User: Which surface of the target, a DUF3846 domain-containing protein from Eubacteriales, does this nanobody cover?

Target: MRVLIIEPRKCPHVAEIDGSLKSMQEIVGGHIEAICPFADKVAIVCDEESKLKSDTEWNRLIPECNDVIKGTFFICGVDGAEFTDLSPELAEKYRNYFRYPPIRIDENGSIHVID

Starting nanobody: QVQLVESGGGSVQAGGSLRLSCAASGKTFSVRTYGWFRQAPGKEREGVAALLTIGGGTYYADSVKGRFTVSLDNAKNTVYLQMNSLKPEDTALYYCAASTSRFLGLIIIQLFDYWGQGTQVTVSA

Modelled complex:
């Protein structure tokens, strides 16, 4: 399954993963949370417990759902009740969308670029 | 490690109601999401409803929103699907599923670890 992996402080990269629950849990480093914040048929897959972990880095802001993601996450396609390959077109779109340096939101809601 | 047994399926005329039950046993403390799926003859399995075990959030497919209600009785470890205003297109084999993962907005087959054997729902015109 083709996905876009977004790690803290790194440019997004395309990868081929096996679509098993175990494989997805290994990538995100925990239990899975999956959201659809965009109009495209894609999902963000992340660690549901990452915000409870003090040693996990803040990664990216998702303004569309008023959320900030902590730790590694990935984007895949969605078709009905299945995760699917991320199309090359959508992979390029979200690679560019998440390309900017990592950001941090402080206690007052101010946005900071960490690099 | 989690076993799921569905019941409450049957035949009903359009506009009628049914309540499905899913009895969960085993290591149910590890379940973060319960889900209901359905599969009509000749069609792919589709997500119907999901419920978070902590926080109690629910999600419904657009085709059933406002007509179906998912709920959990923690004391009995039983998940319910109340189906009102049933239509012939609701005819399917209904599956209960359980996941150790938490998710919102999507009911995805690959996220569910444990599955029941299904209960048939038939809605006559």
């Amino acid at each position: 399954m083709r996905v876009l992996i977004i790690e803290p402080r790194k440019c997004p990269h395309v990868a081929e993963i096996d679509g098993s629950l175990k494989s997805m849990q290994e990538i995100v480093g925990g239990h899975i949370e999956a959201i659809c914040p965009f109009a495209d048929k894609v999902a963000i897959v992340c660690d549901e417990e990452s915000k409870l972990k003090s040693d996990t880095e803040w990664n990216r802001l998702i303004p569309e759902c008023n959320d900030v993601i902590k730790g590694t996450f990935f984007i895949c396609g969605v078709d009905g009740a299945e995760f699917t390959d991320l199309s090359p077109e959508l992979a390029e779109k979200y690679r560019n969308y998440f390309r900017y340096p990592p950001i941090r939101i402080d206690e007052n809601g101010s946005i900071h670029v960490i690099d | 490690q989690v076993q799921l047994v569905e019941s409450g399926g049957g035949s009903v005329q359009a506009g009628g109601s049914l309540r499905l039950s899913c009895a969960a046993s085993g290591k149910t403390f590890s379940v973060r999401t319960y889900g209901w799926f359905r599969q009509a003859p000749g069609k792919e399995r589709e997500g119907v409803a999901a419920l978070l075990t902590i926080g109690g959030g629910t999600y419904y497919a657009d085709s059933v929103k406002g007509r179906f209600t998912v709920s959990l009785d923690n004391a009995k470890n039983t998940v319910y699907l109340q189906m009102n205003s049933l239509k012939p297109e609701d005819t399917a084999l209904y599956y209960c599923a359980a996941s150790t993962s938490r998710f919102l907005g999507l009911i995805i087959i690959q996220l569910f670890d444990y599955w029941g054997q299904g209960t048939q729902v038939t809605v006559s015109a």

Model: It covers target residues H31 to C36, which include a strand, along with E48 and the patch from A81 to F83. The binder works mainly through CDR3, pairing backbone with backbone and laying side chains against target I32 and F83. Numbering is sequential along each chain and follows no antibody scheme. All structures and binding changes here are computed predictions, with nothing measured in a lab.

User: Taking the best design so far as the parent, what does L104Y+I107A do?

Model: Predicted binding is reduced. In the parent, binder L104 makes a backbone hydrogen bond with target A34, while binder I107 only grazes target A81. The edited nanobody cannot be placed reliably, so its contacts cannot show which edit is responsible. The start remains the parent.

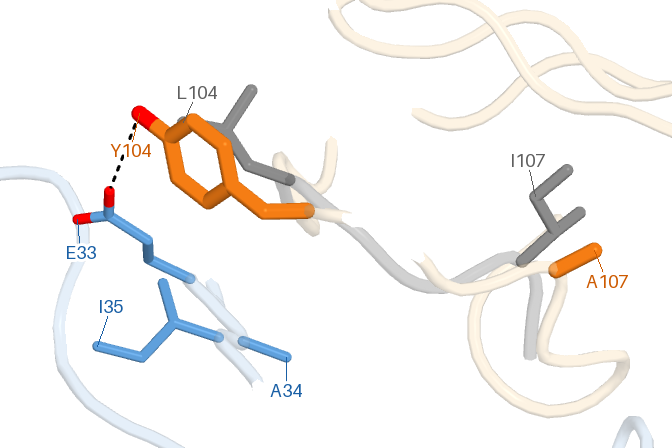
L104Y+I107A near target E33, A34 and I35, with old side chains gray, new ones orange and target residues blue. The close-ups each come from a single predicted structure, whose polar contacts are dashed; the text goes by what most predictions agree on, which may be fewer bonds.

User: What about I109L+D113Y?

Model: Predicted affinity decreases sharply. Binder I109 rests against target A81 and bonds to its backbone, and binder D113 brushes target L21. Leucine moves the side chain's branch point, and tyrosine replaces a small acid with a large ring. Either could disturb the fit, but no dependable complex emerges.

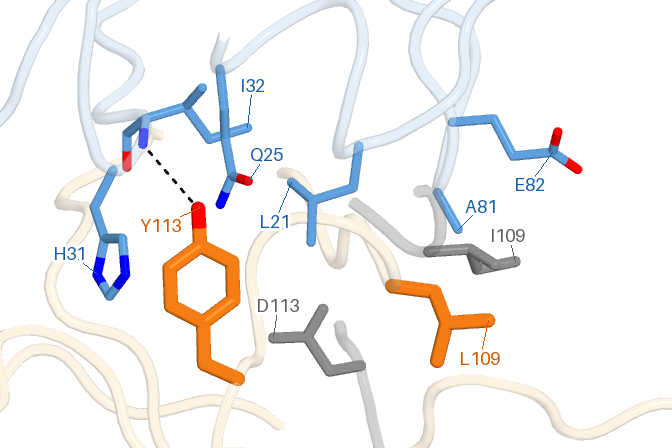
I109L+D113Y with target L21, I32 and A81.

User: And S101G+F103L+I107V?

Model: This design underperforms badly in silico. Binder S101 sits against target I32, while binder F103 and I107 touch the target only lightly. Each edit removes side-chain bulk, and glycine adds backbone freedom. A looser CDR3 is a possible cause, though the new arrangement is uncertain.

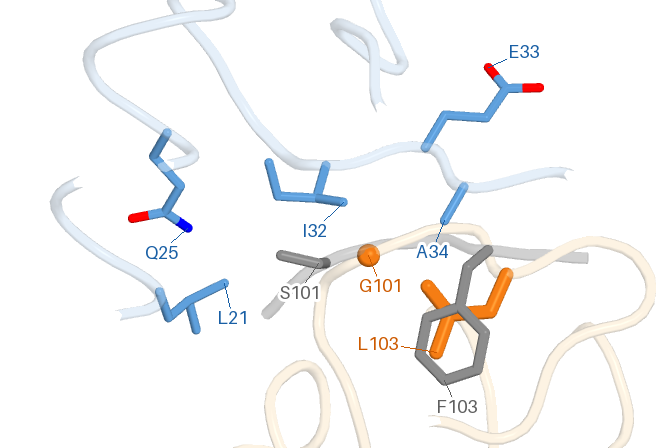
S101G+F103L beside target I32, E33 and A34.

User: How does S99T+F103A+L104Y fare?

Model: Predicted binding is improved, and this design becomes the parent. Binder Y104 keeps the backbone bond to target A34 and adds packing against target E33 and I35, plausibly because its broad ring covers more of the strand. Binder A103 just reaches target A34, binder T99 makes no lasting contact, and the unedited T100 gains a hydrogen bond to target H31. L104Y also appears in a losing design, so its value may depend on the accompanying edits.

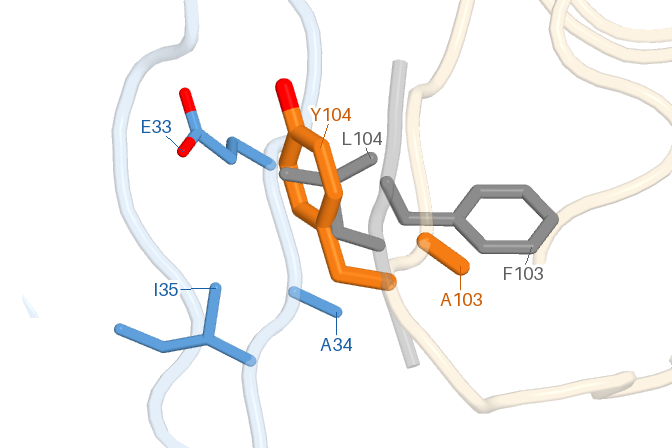
F103A+L104Y along target E33, A34 and I35.

User: What happens with R32L+A103V+L111T?

Model: Predicted affinity drops steeply. In the parent, binder L111 lies against target I32 and F83, a hydrophobic pair that the smaller, polar threonine probably suits less well. Binder R32 skims target E48 and E49, so leucine there removes a complementary charge, while V103 adds bulk near target A34. With no trustworthy placement, these possibilities stay unresolved.

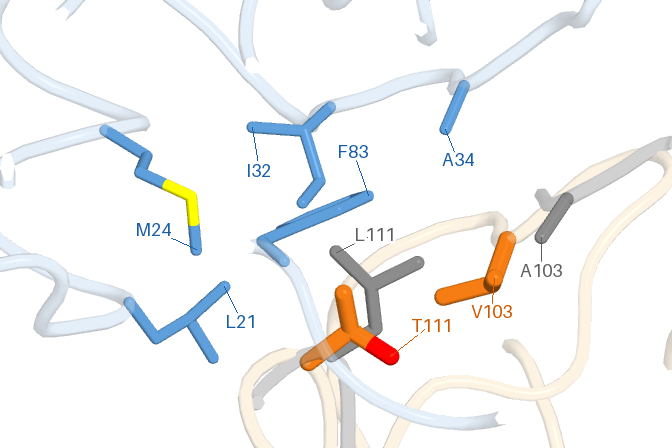
A103V+L111T near target I32, A34 and F83.

User: What does S101Y+I107G give?

Model: Predicted binding is greatly reduced. The small binder S101 already touches target I32, so a tyrosine ring may not have room. Glycine at binder 107 gives up little contact with target A81 but could slacken the loop. Both ideas are inferences, as the design finds no clear position on the target.

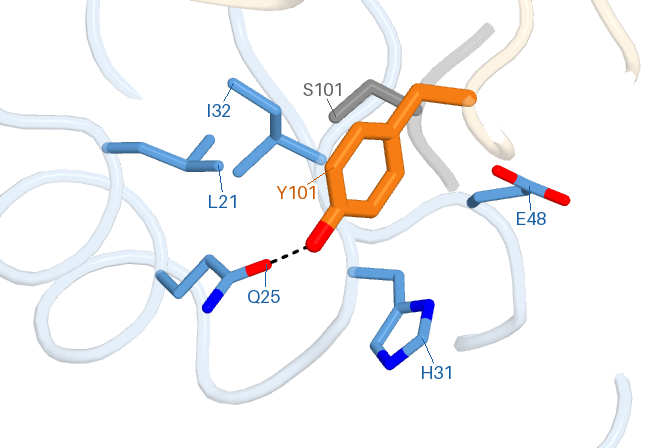
S101Y among target L21, Q25, H31 and I32.

User: And R32K+S101D+Y104F?

Model: It falls far behind the parent in silico. Binder K32 keeps the positive charge, and F104 keeps the ring that meets target E33 and I35, losing only the hydroxyl. D101 puts a charge where serine meets the hydrophobic target I32, which may be costly, but there is no reliable structure to confirm that.

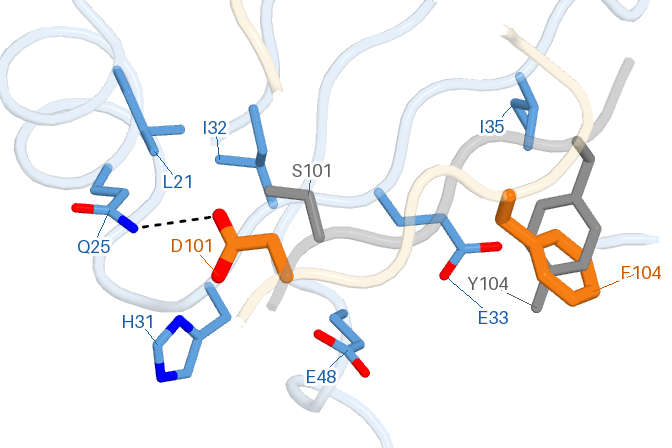
S101D+Y104F with target I32, E33 and I35.

User: What about I54R+D113E?

Model: Predicted affinity increases, and both edits carry forward. Binder 54, in CDR2, has no persistent target contact before or after, and binder E113 leans on target L21 as D113 does in the parent. Packing is actually lost between binder L106 and target A34, and between binder I109 and target A81. Arginine might complement the acidic target from a distance, but the contacts do not explain the gain.

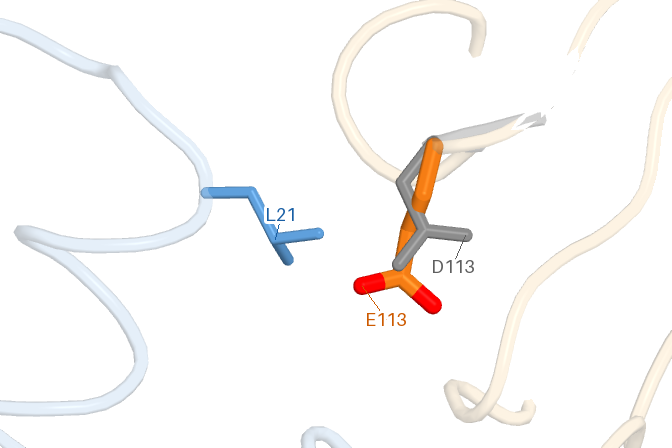
D113E next to target L21.

User: How does I108M+I109M+L111I do?

Model: It underperforms by a wide margin in silico. Binder M108 still covers target A81, E82 and F83, but M109 loses the backbone bond to target A81, and I111 keeps target F83 while losing target I32. A new hydrogen bond from binder S101 to the backbone of target I32 apparently fails to compensate. All the replacements are hydrophobic, which suggests that shape matters here too.

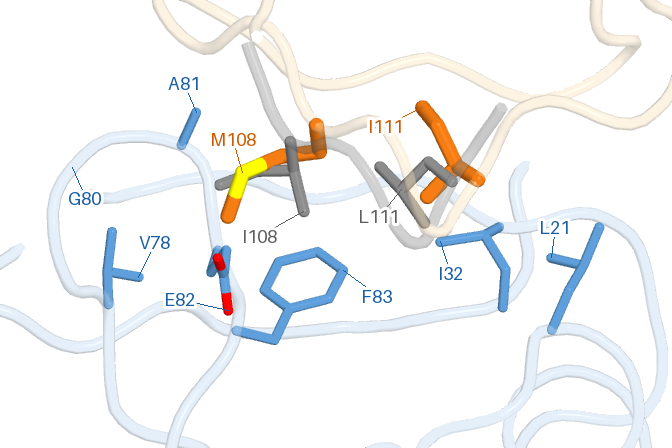
I108M+L111I against target I32, A81, E82 and F83.

User: What comes of S101W+Y104A+L111W?

Model: A large decrease in predicted affinity. Binder S101 and L111 both meet target I32, so two tryptophans could crowd that spot. Alanine at binder 104 also removes the ring lying over target E33 and I35. The resulting complex is too uncertain to read.

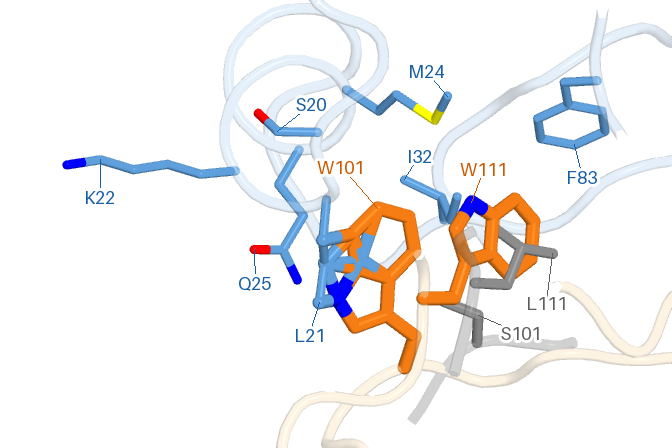
S101W+L111W around target L21, M24, I32 and F83.

User: And S101A+L106P?

Model: Predicted binding is reduced. Binder A101 still meets target I32, P106 still meets target C36, and binder I109 regains its packing against target A81, so the contacts offer no clear cause. Proline restricts the backbone and may strain the loop.

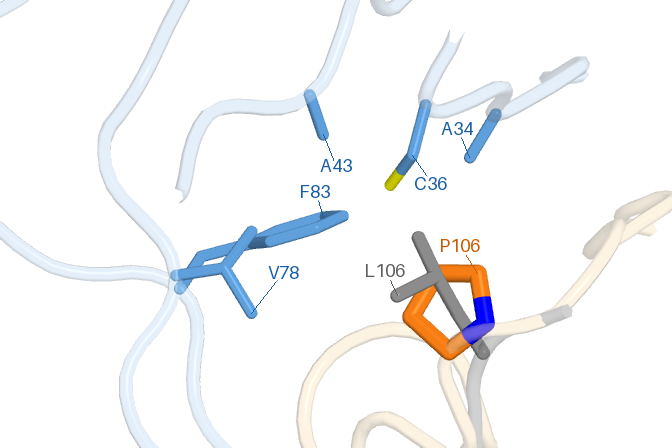
L106P near target A34, C36 and F83.

User: What does R102I+L106V+L111F do?

Model: Predicted affinity falls a long way. Binder R102 pairs its backbone with target I32 and A34 and rests against target E48. Isoleucine removes the positive charge beside that acid, valine shortens the reach of binder 106 toward target C36, and phenylalanine enlarges binder 111 against target I32 and F83. Any of these could contribute, and no convincing binding arrangement is found.

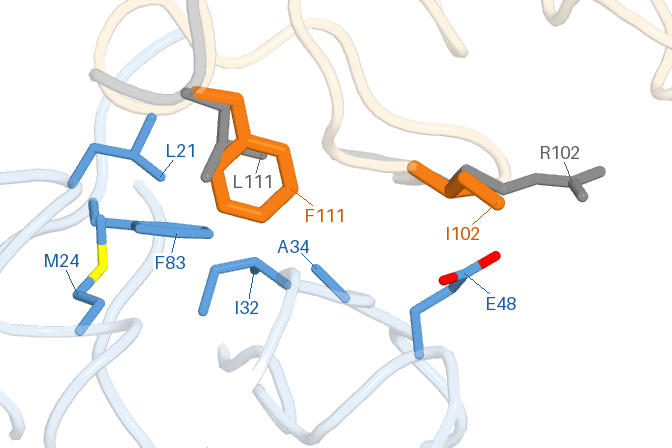
R102I+L111F with target I32, A34, E48 and F83.

User: What about L106P+I107A?

Model: This design underperforms the parent in silico. Where binder L106 sits firmly against target C36, proline only grazes C36 and G80. Binder 107 stays marginal at target A81. Elsewhere, binder T100 loses its packing with target H31, while I109 regains packing with target A81. Both designs containing L106P lose, which hints that leucine fits better, although neither isolates the edit.

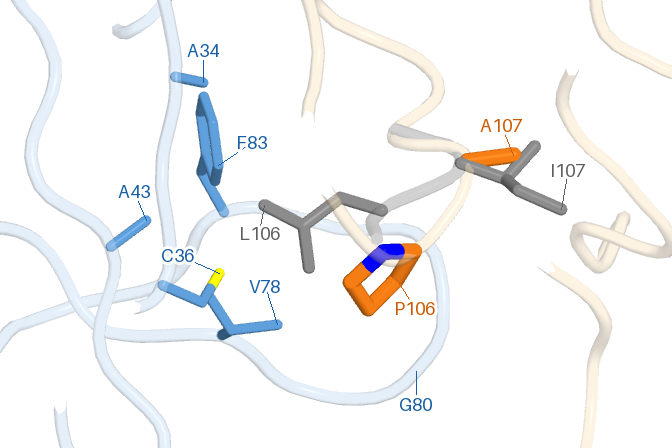
L106P+I107A beside target A34, C36 and G80.

User: How does S101Y+I108M fare?

Model: Predicted binding is much reduced, and the nanobody has no well-defined placement. Methionine at binder 108 can cover target A81, E82 and F83 as isoleucine does, judging from an earlier design. Tyrosine at binder 101 again accompanies a large loss, consistent with crowding near target I32, though M108 may share the blame.

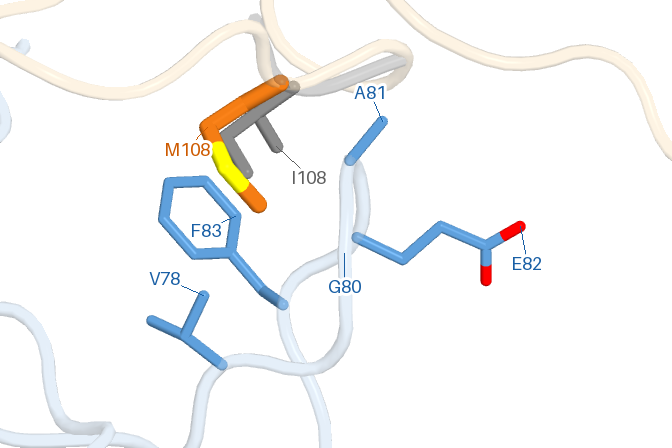
I108M over target A81, E82 and F83.

User: And Y104R+E113D?

Model: Predicted affinity decreases. Binder R104 forms a salt bridge with target E33 while retaining the backbone bond to A34 and contact with I35. Binder D113 still meets target L21, and binder L106 and I109 even gain packing. These contacts do not account for the loss. An exposed salt bridge may be worth less than the ring's packing, or the shorter acid at 113 may be less suitable.

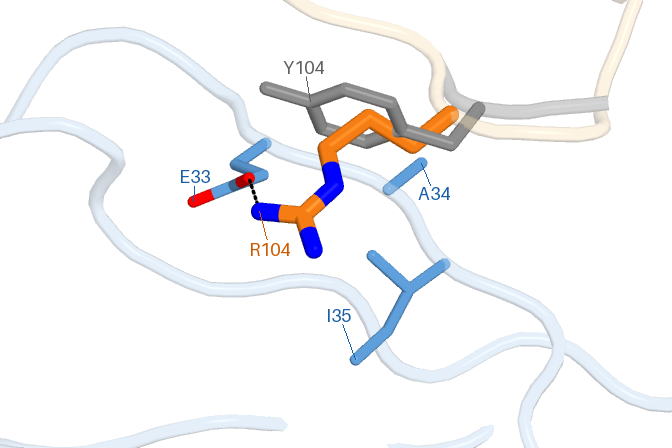
Y104R alongside target E33, A34 and I35.

User: What happens with S101A+F112Y?

Model: It outperforms the parent in silico and takes its place. Binder A101 touches target I32 as serine does, and a small nonpolar side chain plausibly suits that neighbor. Binder 112 has no stable target contact with either ring, so the contacts leave the gain unexplained. Since S101A loses when paired with L106P, the credit belongs to this combination.

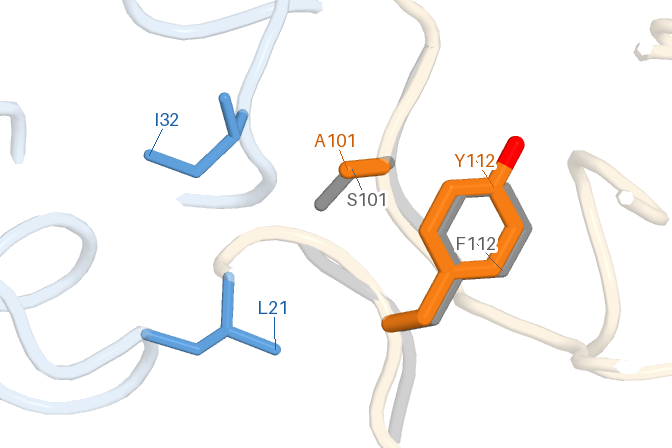
S101A+F112Y with target L21 and I32.

User: What does A103L+I108L give?

Model: Predicted binding is strongly reduced. Binder A103 only brushes target A34, and leucine adds bulk between two residues that bond to the target strand. At binder 108, leucine changes the branching of a side chain fitted against target A81, E82 and F83. Either might upset the loop, but the new contacts cannot be established.

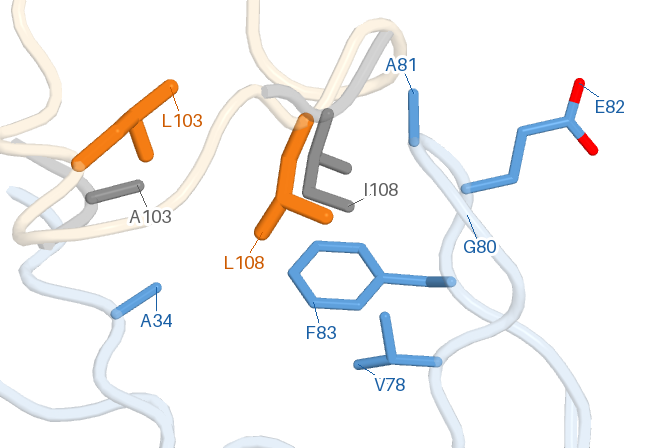
A103L+I108L near target A34, A81, E82 and F83.

User: And R32L+I108V+I109T?

Model: Predicted affinity decreases, so the parent stays. Binder R32 now lies against target H31 and forms salt bridges with E48 and E49, whereas leucine scarcely reaches E48. Binder T100 also loses its packing with target H31. Binder V108 keeps the same partners, and T109 keeps the backbone pairing with target A81 while adding a side-chain hydrogen bond to it in place of packing. The lost salt bridges are a plausible cause, though R32L is not tested alone.

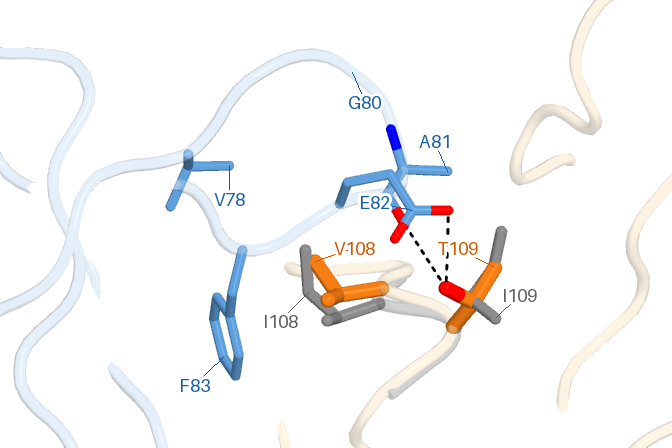
I108V+I109T against target A81, E82 and F83.

User: Which design is best overall?

Model: The one carrying I54R+S99T+S101A+F103A+L104Y+F112Y+D113E. It far outperforms the start in silico, and its interface is predicted with confidence.

Final design: QVQLVESGGGSVQAGGSLRLSCAASGKTFSVRTYGWFRQAPGKEREGVAALLTRGGGTYYADSVKGRFTVSLDNAKNTVYLQMNSLKPEDTALYYCAATTARAYGLIIIQLYEYWGQGTQVTVSA

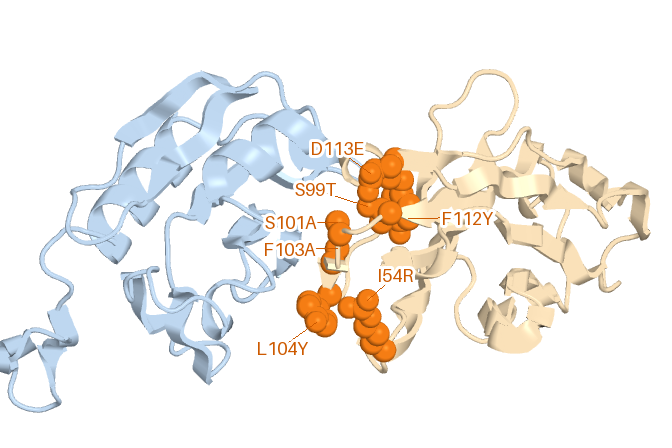
The whole final complex, with the target pale blue, the binder pale orange and side chains that differ from the start as orange spheres.

User: What does this target want from a binder?

Model: The predictions favor a CDR3 that pairs its backbone with the target's: binder R102 with target I32 and A34, Y104 with A34, and I109 with A81. Around that pairing, they favor hydrophobic side chains of particular shapes, with binder L106 on target A34 and C36, I108 on A81 to F83, and L111 on I32 and F83. Binder Q110 adds a hydrogen bond to the backbone of target F83.

The best design has small residues at binder 101 and 103, a tyrosine at 104 across target E33 and I35, and a glutamate at 113 against target L21. Its arginines face the target's acidic loop, with binder R32 bridging to E48 and E49, and R102 to E48.

Because the edits come in groups, lessons about single positions remain inferences. The predictions disfavor designs with bulk, charge or glycine at binder 101, proline at 106, or replacement of either interface arginine. They also disfavor every design that changes binder I108, I109 or L111, even to a similar hydrophobic side chain.